# A minibinder for a type I restriction-modification specificity domain

The binder covered a patch on the DNA specificity domain of a type I restriction-modification system from Pseudomonadota. The patch consisted of a target helix and the neighboring N-terminal region, with hydrophobic side chains bordered by charged ones. All structures and binding effects described here were computed, and none was tested experimentally.

Target sequence: MNKLDISGWKEFVIGKLFEIKRPDSRSIKQYEDGSVPFVSSGNFNNGIDKFVTPFSDECLDRGNCITISPVDGSCFYQPTDFLGRGGGGSSIILLYNDNLNEKNGMFISTILRKH

Starting binder, 64 residues: MKSFFDEDDDELYEALQQAMEIGEKVADKVFGPEDSQETKRRKLQKILDENDEDVSFFRIKSLR

In silico complex, binder last:
Amino acid sequence: MNKLDISGWKEFVIGKLFEIKRPDSRSIKQYEDGSVPFVSSGNFNNGIDKFVTPFSDECLDRGNCITISPVDGSCFYQPTDFLGRGGGGSSIILLYNDNLNEKNGMFISTILRKH
Amino acid sequence: MKSFFDEDDDELYEALQQAMEIGEKVADKVFGPEDSQETKRRKLQKILDENDEDVSFFRIKSLR
């Protein structure tokens, strides 16, 4: 298999190319164990810290999303709905684009990670 | 509007489109039907490492 032709790629200005959102979740310690991924800073396990039970009054963060940690730059593609770590300067950043899918989202998140 | 559209923005959107198309073609070639997210990531990372020079120009900008 020959090398990919990526020679024309340019530095991405994320704010111009993606819709940017921030999660509103509570502190992870407030959640009981469950089935919803709680995504935070971490370079392992697709960014998932643990699986939790959401509170009845909160909405999940929509899947088909690229998550970025401002703490260590880790970056993952989330195929399904999740709760992203909110609150303060450590909150993760959510990237959305109507053309994202699992294939291109996995690829782009791997490029953005670069560590 | 459309009469003063920024040329640099067009190049960025085109670069994103190309990256998405390349990513889908790569995934079609290397992803297996039972691959976990971790396996998919590892396969992609290997391909990107093989093209390291070009990937280095792709960077995350500050989002603050």

Binder helix 1 ran from target K16 and L17 toward K103, helix 2 lay along target M106, F107 and T110, and helix 3 reached target F12 and I111. Each candidate was made from, and compared with, the best design so far, called the template. Mutations always refer to the binder.

## The helices and their polar edges

E11→R/L44→I ranked about level with the template. Reversing the charge at position 11 removed a salt bridge to target K10. Isoleucine kept leucine's packing on target M106 and F107 and added T110, although binder Q45 and L48 lost that residue.

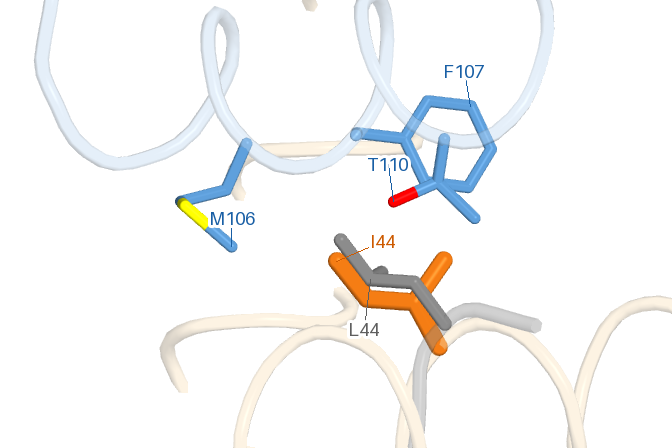
L44→I beside target M106, F107 and T110, with the old side chain in gray, the new one in orange and target residues in blue. These views use one predicted model apiece and draw its polar contacts as dashes; the description keeps to bonds found in a majority of the models.

With E11→Y/K61→R, predicted binding was essentially unchanged. The salt bridges from binder E11 to target K10 and from binder K61 to target E11 both disappeared, and the binder shifted. These pairs seemed dispensable, as exposed salt bridges often are.

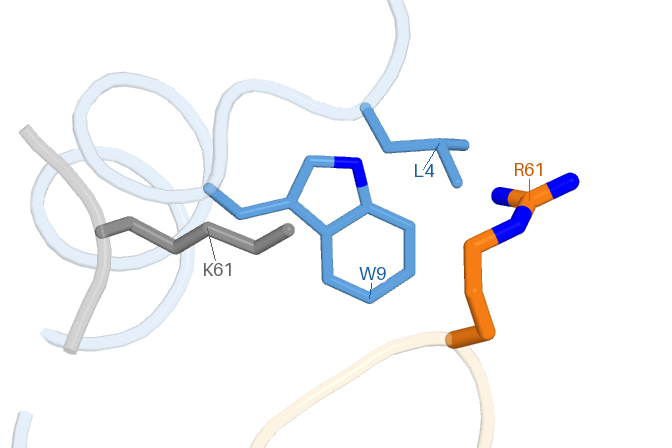
K61→R near target L4 and W9, with the old binder overlaid on the new pose.

E11→Q/L16→V ranked worse. Glutamine only grazed target K10. Valine still met target F12 and L17, but binder M20 lost target L100. Since other replacements of binder E11 had been tolerated, suspicion fell on valine, which is shorter than leucine and less suited to a helix.

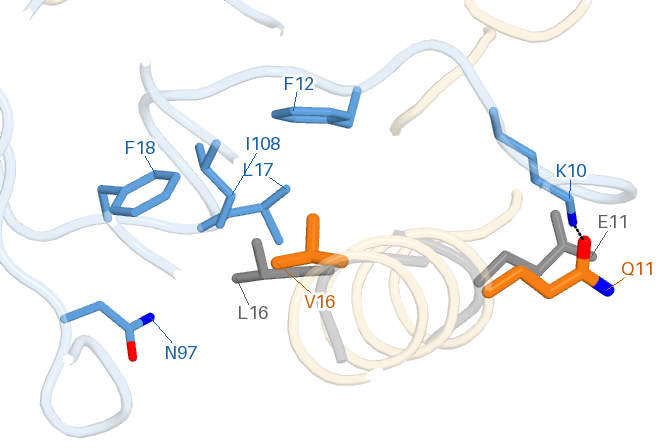
L16→V and E11→Q with target K10, F12, L17 and F18.

Q45→E/L63→G left the predicted stability of the complex much the same. Glutamate traded packing on target T110 for a salt bridge to R113, while glycine gave up a marginal touch on target G15. The binder moved and lost contacts along helix 1, possibly offsetting the new charge pair.

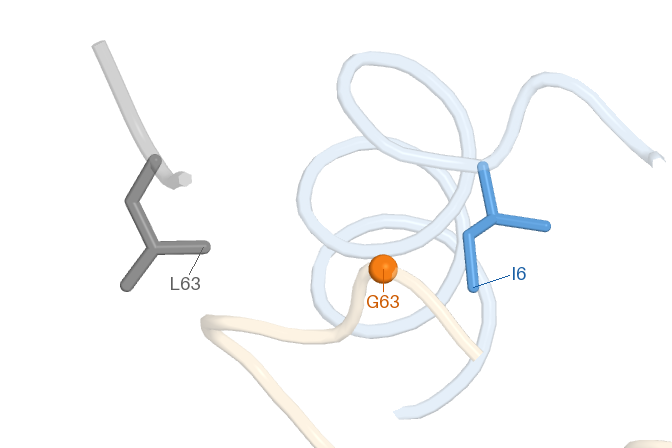
L63→G near target I6, with the old binder laid onto the new pose.

L48→F/N51→V was predicted to destabilize the complex. Phenylalanine met the same target residues as leucine, F107, T110 and I111, while valine lost asparagine's hydrogen bond to the backbone of target L4. The pose shifted, perhaps to accommodate the ring, though neither mutation was isolated.

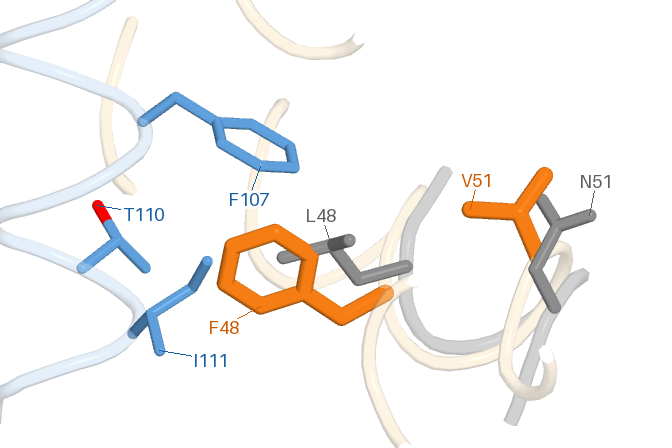
L48→F and N51→V with target F107, T110 and I111, the old binder overlaid on the new pose.

By the model, R41→H/N51→Y was about as likely to bind as the template. Arginine had hydrogen-bonded to the backbone of target C75 but sat near the like charge of target R113. Histidine instead hydrogen-bonded to target T110 and R113. Tyrosine lost target L4, suggesting that this contact alone had not explained the previous decline.

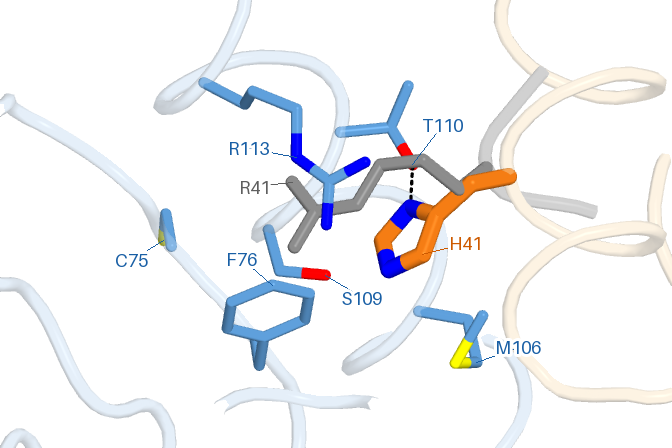
R41→H among target C75, F76, M106, T110 and R113.

## Helix 1 and the target's N-terminal region

L16→M/I22→Q made no appreciable difference to the ranking. Methionine, long and flexible, kept target L17 and exchanged F12 for F18. Glutamine gave up isoleucine's packing on target L4, I6, W9 and F107, with surprisingly little apparent cost.

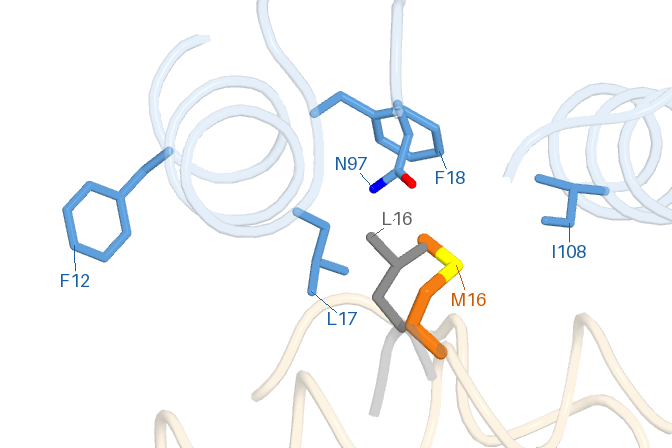
L16→M with target F12, L17 and F18.

Predicted binding was weaker for L16→T/I47→L. Threonine retained only target L17, leucine lost target L4, and the binder shifted. Together with the valine and methionine results, this suggested that position 16 preferred a longer hydrophobic side chain to a short, beta-branched one.

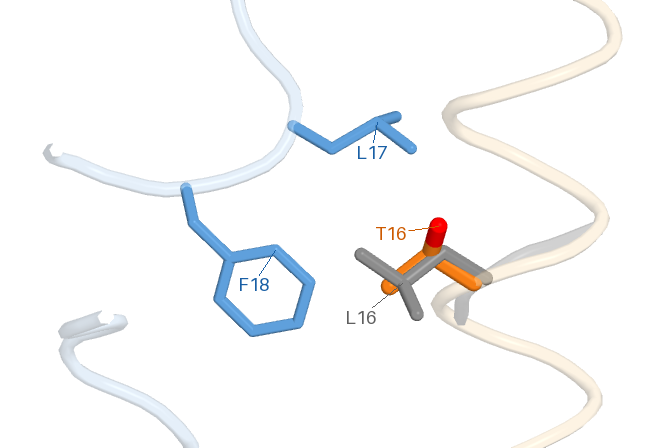
L16→T beside target L17 and F18, with the old binder superimposed on the new pose.

## Helix 3 and the loop before it

M1→S/F58→Y ranked better and became the template. Position 1 had no stable contact before or after. Tyrosine kept phenylalanine's packing on target I111 but lost F12. Its hydroxyl might have suited a partly exposed site, but the contacts did not explain the gain or assign it to either mutation.

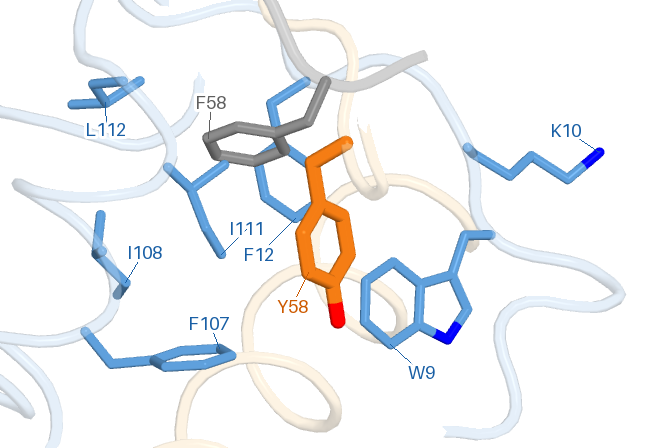
F58→Y with target W9, F12, F107 and I111.

Against this new template, F57→L/R59→T left predicted binding about the same. Neither original residue held a persistent contact in this template. Despite a shift in pose, leucine made none either, and threonine only brushed target I111.

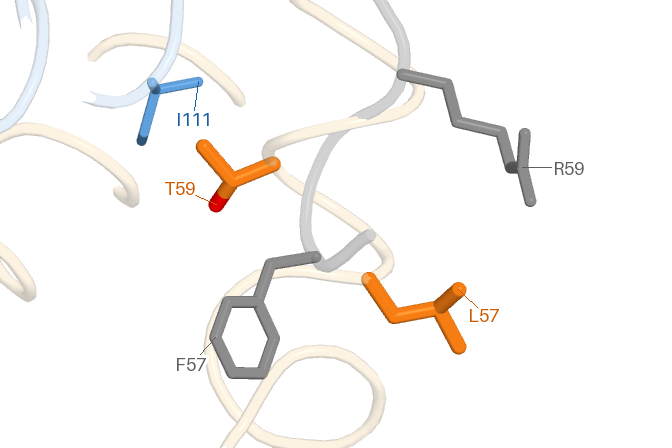
R59→T and F57→L near target I111, with the old binder overlaid on the new pose.

F57→K/I60→A was predicted neither to stabilize nor to destabilize the complex noticeably. Lysine came just within reach of target E11, without a salt bridge. Alanine packed on target I14 where isoleucine had met F12, so the smaller residue still found a hydrophobic neighbor.

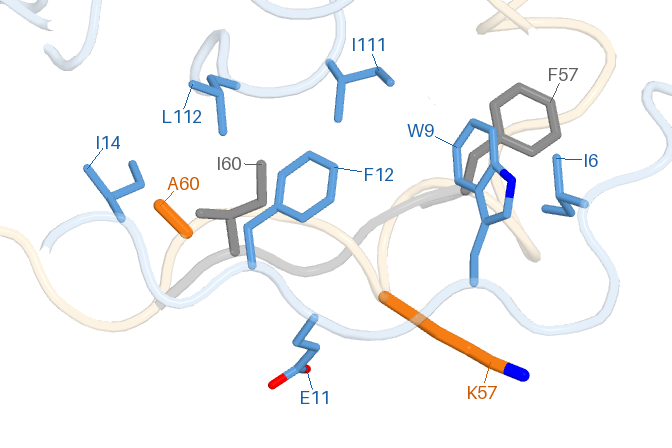
I60→A and F57→K with target E11, F12 and I14.

A15→L/I60→A also ranked alongside the template. Position 15 stayed clear of the target, and in the shifted pose alanine 60 made no lasting contact. Isoleucine's packing on target F12 therefore appeared to contribute little in this template.

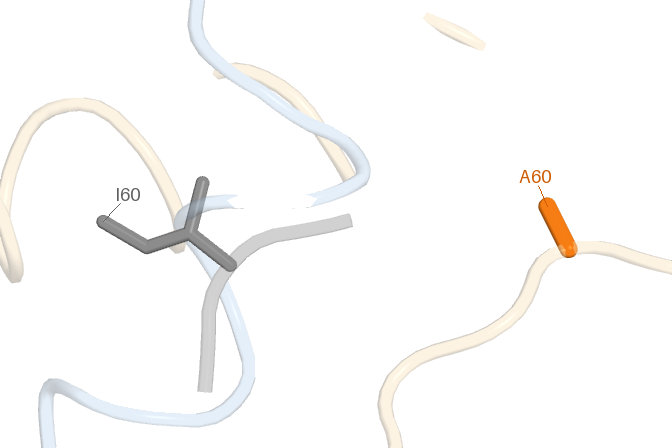
I60→A with the old binder laid onto the new pose and no target residue near enough to draw.

## The target helix from E102 to R113

R41→D/R59→A was predicted to stabilize the complex and was carried forward as the template. Aspartate gave up arginine's contacts with target C75, F76 and T110 but formed a salt bridge with R113. The binder shifted, and its K40 gained packing on target M106. Position 59 had no steady contact either way. Turning repulsion into attraction was the likeliest explanation, though not an isolated one. Histidine at 41 had brought no gain, so the negative charge itself may have mattered.

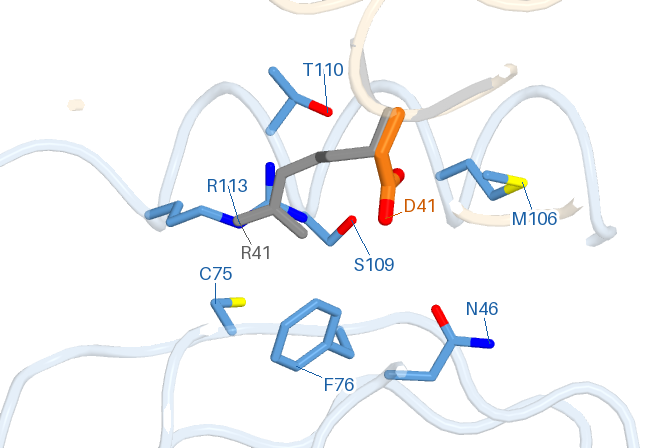
R41→D with target C75, F76, T110 and R113.

K40→Y/V55→Y ranked far worse than the updated template. Tyrosine 40 kept target M106 but could not replace lysine's salt bridge to E102. Tyrosine 55 gained packing on target F107, yet the pose changed, separating binder F31 from target M106 and binder Q37 from target N46. The added aromatic contact apparently could not compensate.

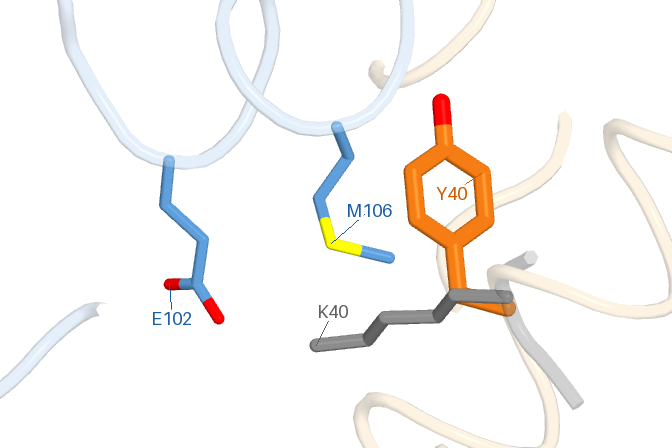
K40→Y beside target E102 and M106.

Predicted binding was much weaker with A27→Y/I60→A. Tyrosine still lay against target K103, but the binder moved, losing F31's packing on target M106 and D41's salt bridge to target R113. Crowding at position 27 was a plausible cause. Alanine 60, though tolerated earlier, now removed packing on target F107 and I111 and could have contributed.

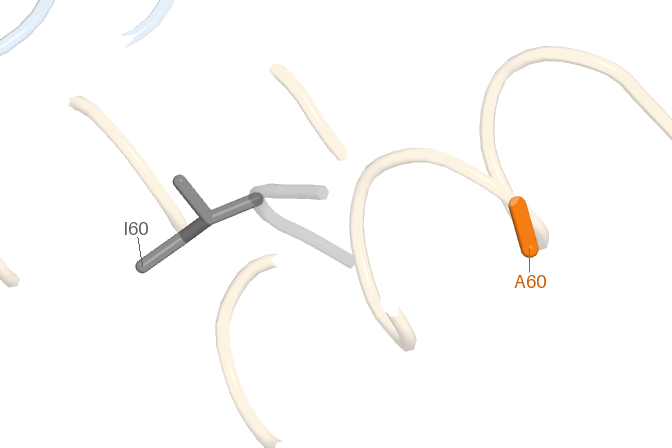
I60→A, with the old binder overlaid on the new pose and no target residue within drawing distance.

The model made Y13→K/F31→G far less likely to bind. Tyrosine had hydrogen-bonded to the backbone of target K16 and packed on L17, whereas lysine hardly reached L17. Glycine removed the ring that had covered target K103 and M106. The binder shifted, and its K40 lost target E102. Either aromatic residue, or both, may have been holding it in place.

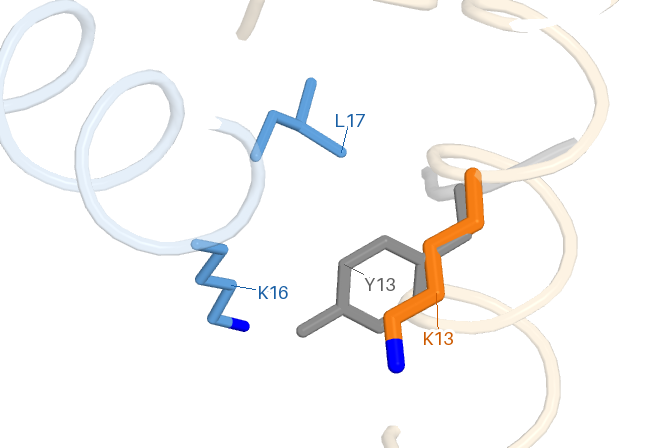
Y13→K with target K16 and L17.

K40→Y/Q45→D was predicted to destabilize the complex. Aspartate exchanged glutamine's packing on target T110 for salt bridges to R113 and K114, while tyrosine again forfeited the bridge to target E102 in a shifted pose. Both candidates with tyrosine 40 had declined, pointing to the value of lysine there.

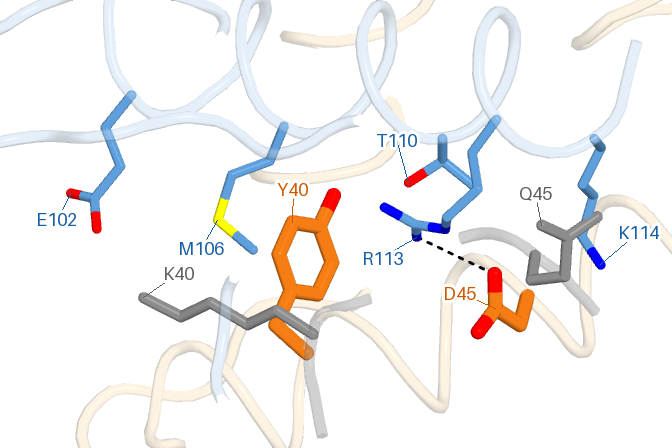
Q45→D and K40→Y with target E102, M106, T110, R113 and K114.

A27→Y/R64→N ranked far below the template. Asparagine lost arginine's packing and backbone hydrogen bond at target I111. Tyrosine stayed on target K103, but the binder moved, with F31 again leaving target M106 and Q37 losing target N46 and Y77. A large decline with two different partner mutations strengthened the inference that position 27 lacked room for a ring.

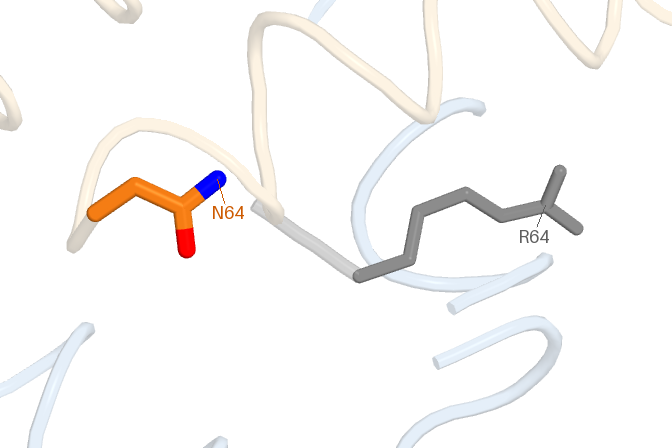
R64→N, with the old binder superimposed on the new pose and no target residue close enough to show.

## What the target wants from a binder

The best design carried M1→S/R41→D/F58→Y/R59→A. It ranked better than the starting binder, and its interface was predicted with confidence.

Final sequence: SKSFFDEDDDELYEALQQAMEIGEKVADKVFGPEDSQETKDRKLQKILDENDEDVSFYAIKSLR

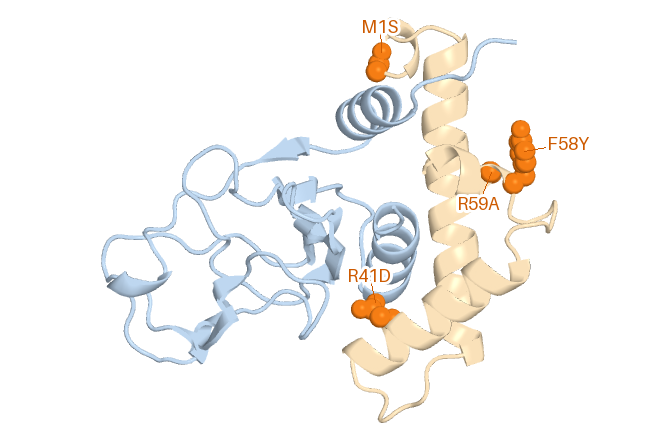
The final complex, with the target in pale blue, the binder in pale orange and the side chains changed from the start as orange spheres.

The predictions favored hydrophobic cover over target M106, F107, T110 and I111, supplied by binder F31, L44, L48 and I60. At target L17 and F18, they favored leucine or methionine at binder position 16, with Y13 alongside. Binder M20 packed near target I108, and E24 and D28 made polar contacts around target N101, K103 and N104, but these positions were never varied.

Matching charges at both ends of the target helix were also favored, with binder K40 facing target E102 and D41 facing target R113. Further salt bridges from binder position 45 brought no net gain in the pairs tried, and positions 11, 57 and 59 seemed permissive.

Because mutations came in pairs, the preferences at individual positions remained inferences. The modeled results argued for keeping a small residue at binder position 27, and against valine or threonine at 16, tyrosine at 40, and removing the aromatic side chains at 13 and 31 together.